Scientist: The target is a bacterial HTH arsR-type domain-containing protein: MIHKALSNKTRSDIMTWLKHPEDHFDEKPYLDQGLSFRTGICVGDIQAKSGLAQSVISSYLLTMQKAGLLESERIGKWTYYRRNEKQIKAFADYVQHQL

The starting antibody Fv, numbered sequentially along its heavy (H:) and light (L:) chains, is: VH: QVQLQESGAELVRPGASVKLSCKASGYDFIDNPFNWVKQRPGQGLEWIGNITPEKGKINYNQKFKDKATLTVDKSSNTAYIQLSSPTSEDSAVYYCTRLYLMRFYWGQGTTLTVSA VL: DIQLTQSPALMSASPGEKVTMTCSASSSVDMFYWYQQKPRSSPKPWIYLTQSLVSGVPARFSGSGSGTSYSLTISSMEAEDAATYYCQQYESGLSTFGGGTKLELK

Colleague: Every structure and outcome here comes from computation, not from measurement.

Scientist: Following H:Leu99 to Ile and H:Met102 to Leu, both in CDR-H3, how does the binder compare with the start?

Colleague: It is predicted to bind better, and becomes the parent. The start has no reliable pose. Now H:Ile99 rests against the target's Gln33, while H:Leu102 forms a backbone-to-backbone hydrogen bond with Gln33 and packs against it, Leu35, Ile75 and Trp78. That largely hydrophobic patch plausibly suits leucine, though the two substitutions share the credit.

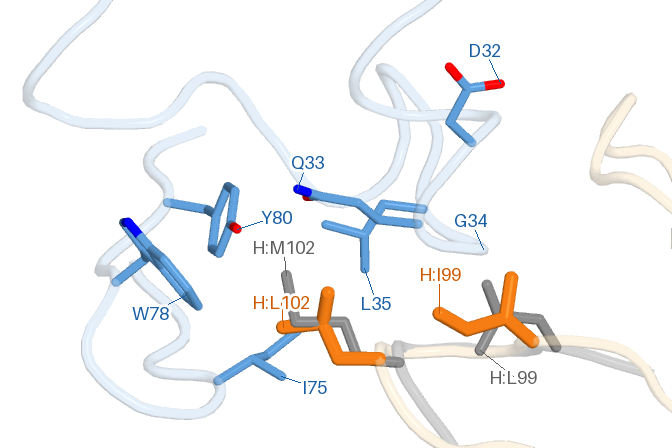
H:Leu99 to Ile and H:Met102 to Leu near Gln33, Leu35, Ile75 and Trp78, with old side chains gray, new ones orange and target residues blue. Throughout, dashed lines are the polar contacts of just the one model drawn; the text goes by what most predictions agree on, which may be fewer bonds.

Scientist: Any binding penalty from H:Leu102 to Val with L:Leu49 to Ser?

Colleague: Yes, a large predicted penalty, with no dependable pose. Valine may be too short for the patch H:Leu102 covers. L:Leu49, in CDR-L2, only grazes Gly76 and Trp78, but its replacement could also contribute.

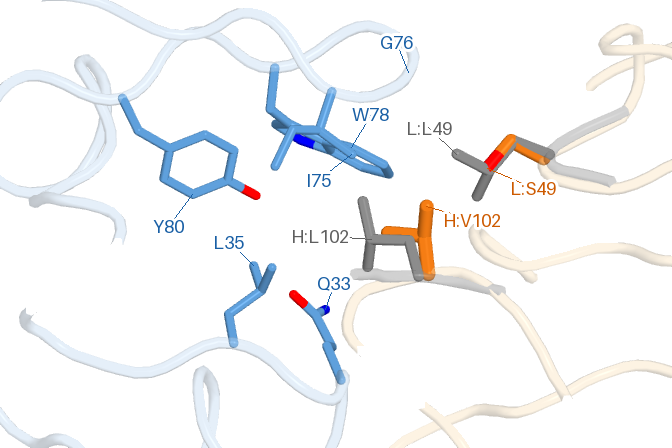
H:Leu102 to Val and L:Leu49 to Ser, laid onto the parent's pose near Ile75, Gly76 and Trp78.

Scientist: Is H:Ile99 to Leu with H:Leu102 to Gly likely to gain or lose affinity?

Colleague: Likely to lose a great deal, as the model cannot place it with confidence. Glycine has no side chain to lay against Ile75 and Trp78, and leucine moves the branch point beside Gln33. Either might be responsible.

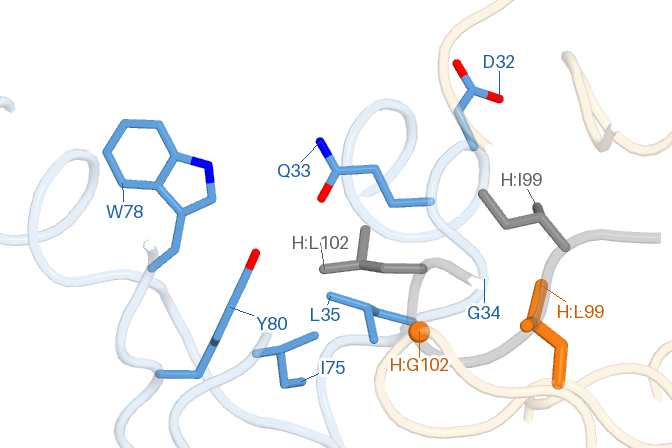
H:Ile99 to Leu and H:Leu102 to Gly near Gln33, Ile75 and Trp78.

Scientist: How does H:Ile30 to Tyr with H:Ile99 to Asn stack up against the parent?

Colleague: Far behind in predicted binding, and the pose is uncertain. In the parent, H:Ile30 of CDR-H1 lies against Gly34 and Ser36. Tyrosine may be too bulky there, or asparagine too polar to replace H:Ile99 against Gln33.

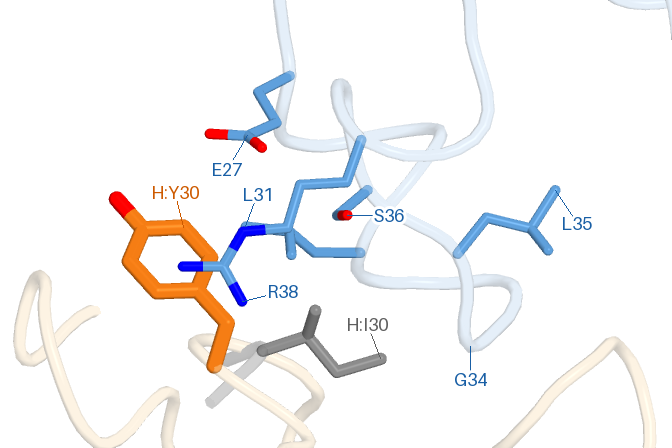
H:Ile30 to Tyr near Gly34, Ser36 and Arg38.

Scientist: Any benefit from H:Phe29 to Leu with H:Leu102 to Glu?

Colleague: None. It's a major predicted liability, leaving no credible pose. H:Phe29 has no lasting target contact in the parent, though it may support CDR-H1. The likelier problem is putting a charge against Leu35, Ile75 and Trp78.

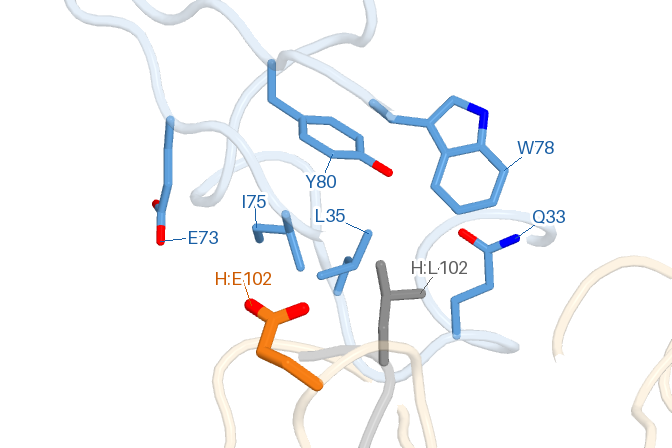
H:Leu102 to Glu, laid onto the parent's pose near Leu35, Ile75 and Trp78.

Scientist: Can you help me understand how H:Ile30 to Gln with H:Leu101 to Phe affects recognition?

Colleague: Predicted recognition suffers badly, and no clear pose emerges. The parent's H:Leu101, in CDR-H3, hydrogen bonds backbone to backbone with Gly34 and packs against Leu35. A rigid ring might disturb that, while glutamine may not reproduce H:Ile30's fit against Gly34 and Ser36.

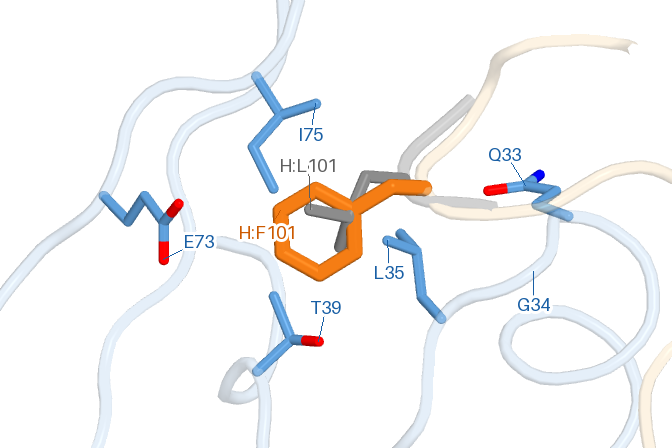
H:Leu101 to Phe near Gly34, Leu35 and Glu73.

Scientist: Following H:Tyr100 to Phe and L:Ser92 to Ile, how does binding compare?

Colleague: It is predicted to be much worse, without a trustworthy pose. Each substitution removes a hydroxyl, but H:Tyr100 only brushes Gln33 and Gly34, and L:Ser92 in CDR-L3 hardly meets Asp32. Such faint contacts don't explain the loss.

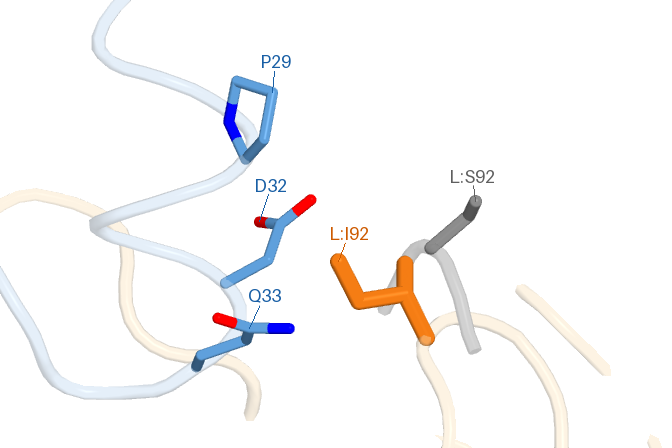
L:Ser92 to Ile near Pro29, Asp32 and Gln33.

Scientist: Any penalty from H:Ile30 to Asp with H:Leu101 to Lys?

Colleague: None. It's a large predicted bonus, and this candidate becomes the parent. H:Asp30 gives up isoleucine's contact with Gly34 but stays against Ser36, hydrogen bonds to it and forms a salt bridge with Arg38. H:Lys101 keeps the Gly34 backbone bond and Leu35 packing, adding contact with Ile75 and a salt bridge with Glu73. Lysine's hydrocarbon stem can pack like leucine while its tip reaches a charge.

Nearby, H:Asn32 gains hydrogen bonds to the backbones of the target's Leu31 and Leu35, and H:Ile99 picks up Gly34, although H:Leu102 loses Leu35. Complementary charges probably help, but neither substitution is tested alone.

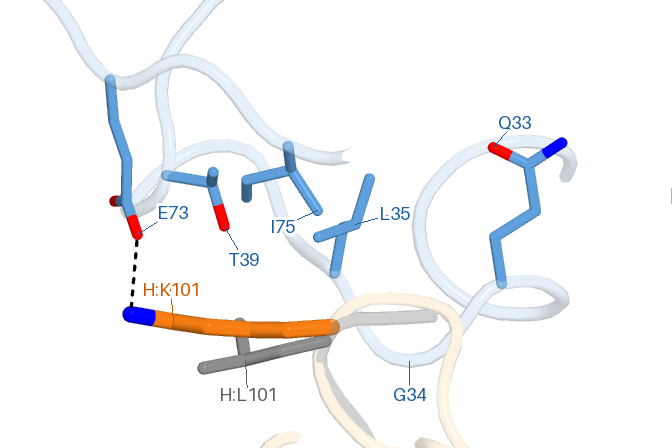
H:Leu101 to Lys near Gly34, Leu35, Glu73 and Ile75.

Scientist: Is H:Ile99 to His likely to gain or lose affinity?

Colleague: Likely to lose heavily; the modelled pose becomes unreliable. H:Ile99 sits against Gln33 and Gly34, and this lone substitution suggests that a flat, polar ring cannot stand in for its compact, branched shape.

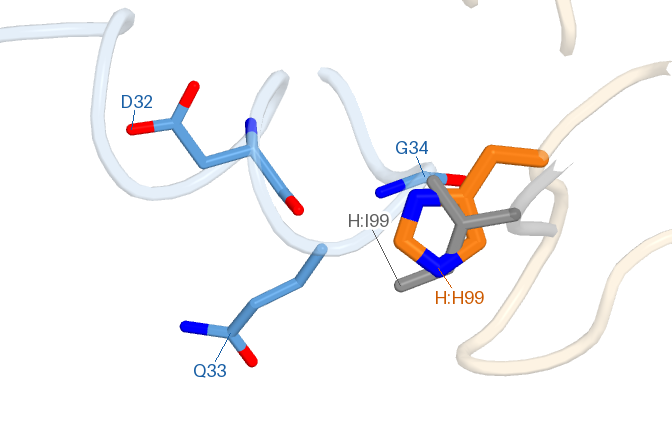
H:Ile99 to His near Asp32, Gln33 and Gly34.

Scientist: How does H:Asn32 to Arg stack up?

Colleague: Far behind the parent in the predictions. Arginine touches Gly34 and Leu35, but trades asparagine's two hydrogen bonds to the target backbone for one with Gly34. It also brings positive charge close to Arg38, and H:Asp30 loses its hold on Ser36. Both length and charge seem unsuitable here.

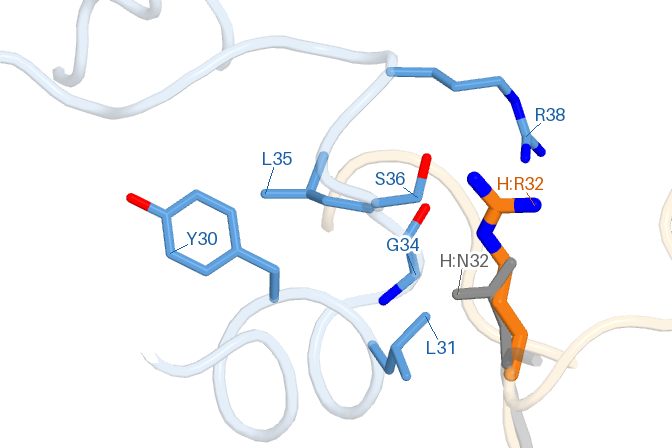
H:Asn32 to Arg near the target's Leu31, Gly34, Leu35 and Arg38.

Scientist: Any benefit from H:Ile99 to Phe?

Colleague: None. It's a serious predicted liability. Phenylalanine still packs against Gln33 and Gly34, but CDR-H1 contacts shift. H:Asp31 leaves the target's Leu31, and H:Asn32 loses its Leu31 hydrogen bond and Gly34 packing. New hydrogen bonds, from the H:Phe29 backbone to Arg38 and from H:Asn32 to the Gly34 backbone, apparently don't compensate. Alongside histidine, this suggests that shape matters at H:99 and hydrophobicity alone is insufficient.

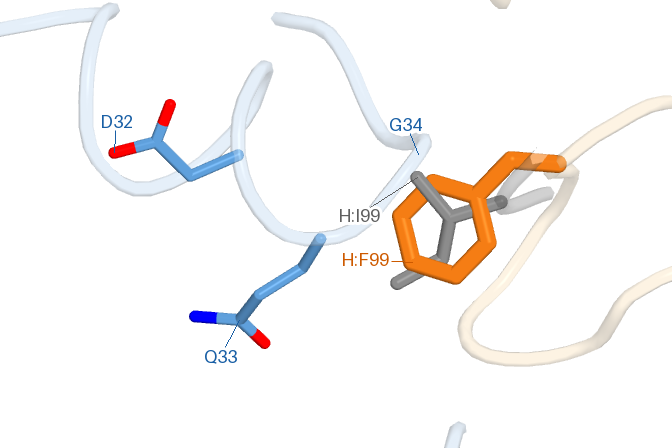
H:Ile99 to Phe near Asp32, Gln33 and Gly34.

Scientist: What does H:Lys57 to Glu do for recognition?

Colleague: Predicted recognition improves, making this candidate the parent. The CDR-H2 lysine has no consistent target contact, whereas glutamate forms a salt bridge with Lys28. As the only substitution, the charge reversal earns the credit, presumably through that new pairing.

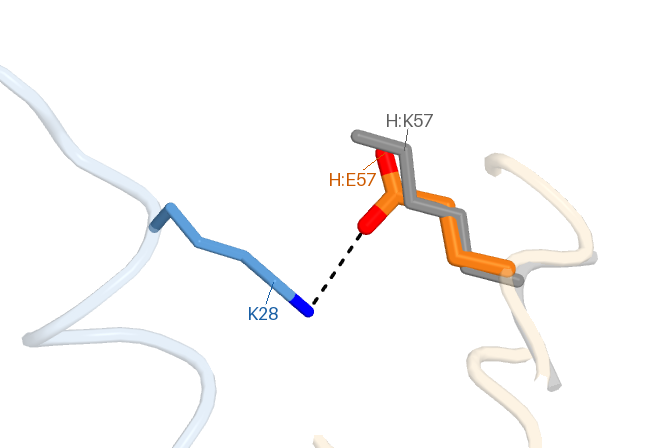
H:Lys57 to Glu near Lys28.

Scientist: Following H:Asp31 to Asn and L:Ser52 to Met, how does binding compare?

Colleague: It is predicted to be far worse. H:Asn31 still packs against the target's Leu31, and neither residue at L:52, in CDR-L2, holds a target contact. However, H:Phe29 moves against Gly34, Leu35 and Ser36, while H:Asp30 loses both Ser36 and Arg38. Removing the neighbouring charge may rearrange CDR-H1, though methionine's part is unresolved.

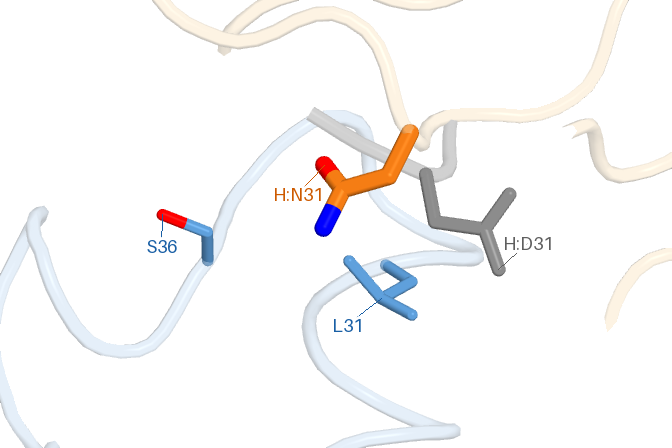
H:Asp31 to Asn near the target's Leu31 and Ser36.

Scientist: Any penalty from H:Asp30 to Gly with H:Leu102 to Asn?

Colleague: Yes, a steep predicted one. Glycine gives up Ser36 and Arg38, although H:Asp28 now forms a salt bridge with that arginine. H:Asn102 keeps the backbone bond with Gln33 and adds another hydrogen bond to its backbone, but loses leucine's packing against Gln33, Ile75 and Trp78. The new polar contacts seem a poor exchange for the two lost anchors.

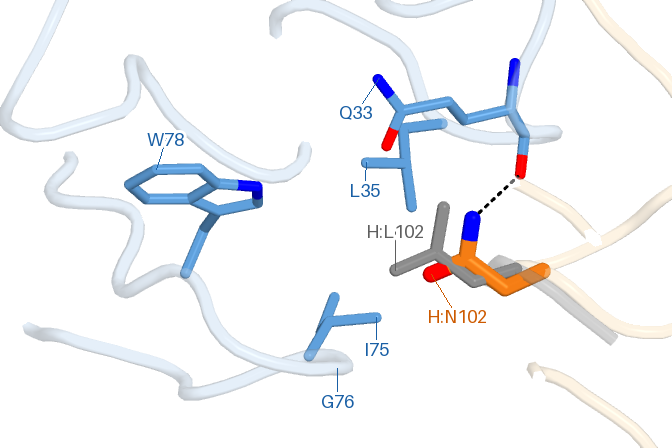
H:Leu102 to Asn near Gln33, Ile75 and Trp78.

Scientist: Is H:Phe29 to Tyr with H:Thr52 to Gln likely to gain or lose affinity?

Colleague: Likely to lose substantially, according to the model. H:Phe29 only skims Arg38, whereas tyrosine hydrogen bonds to the Gly34 backbone and packs against Gly34, Leu35 and Ser36. Meanwhile H:Asp30 again loses Ser36 and Arg38, suggesting that the ring displaces a more valuable contact. At H:52, in CDR-H2, a faint touch on Lys28 becomes one on the target's Leu31, with unclear effect.

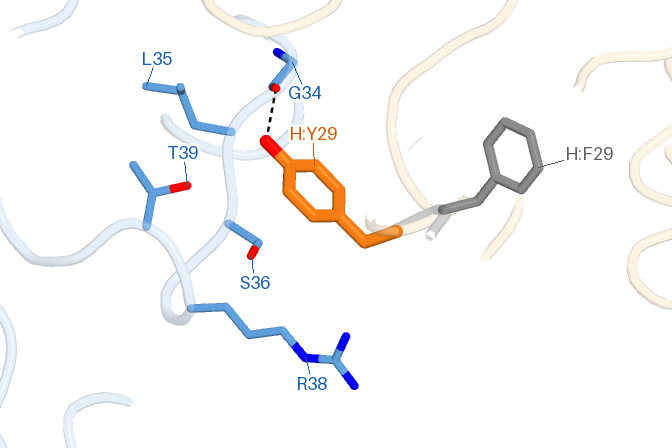
H:Phe29 to Tyr near Gly34, Leu35, Ser36 and Arg38.

Scientist: Which design comes out best overall?

Colleague: The candidate carrying H:Asp30, H:Glu57, H:Ile99, H:Lys101 and H:Leu102. It has a confidently modelled interface and is predicted to bind far better than the start.

Its sequence is: VH: QVQLQESGAELVRPGASVKLSCKASGYDFDDNPFNWVKQRPGQGLEWIGNITPEKGEINYNQKFKDKATLTVDKSSNTAYIQLSSPTSEDSAVYYCTRIYKLRFYWGQGTTLTVSA VL: DIQLTQSPALMSASPGEKVTMTCSASSSVDMFYWYQQKPRSSPKPWIYLTQSLVSGVPARFSGSGSGTSYSLTISSMEAEDAATYYCQQYESGLSTFGGGTKLELK

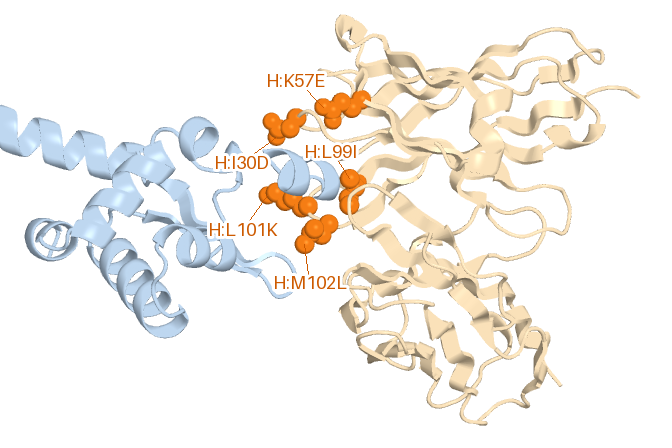
The whole final complex, with the target pale blue, the binder pale orange and side chains that differ from the start as orange spheres.

Scientist: So what does this target want from a binder?

Colleague: The predictions favor a close fit along the target's Leu31 to Ser36. That means compact, branched isoleucine at H:99 against Gln33 and Gly34, leucine at H:102 against Ile75 and Trp78, and small, polar asparagine at H:32, with H:Asn32, H:Lys101 and H:Leu102 all hydrogen bonding to the target backbone.

Around that core, they favor complementary charges: H:Asp30 for Arg38 and its neighbour Ser36, H:Glu57 for Lys28, and the long H:Lys101 for Glu73. The light chain adds L:Asp30 with Lys77, L:Met31 against Gln33 and L:Tyr90 against Asp32, though no substitution probes these.

They disfavor rings at H:99 and arginine at H:32 near Arg38. On the evidence of paired substitutions, they also disfavor smaller or polar residues at H:102, and CDR-H1 changes that pull H:Asp30 from its partners, even when new contacts appear in exchange.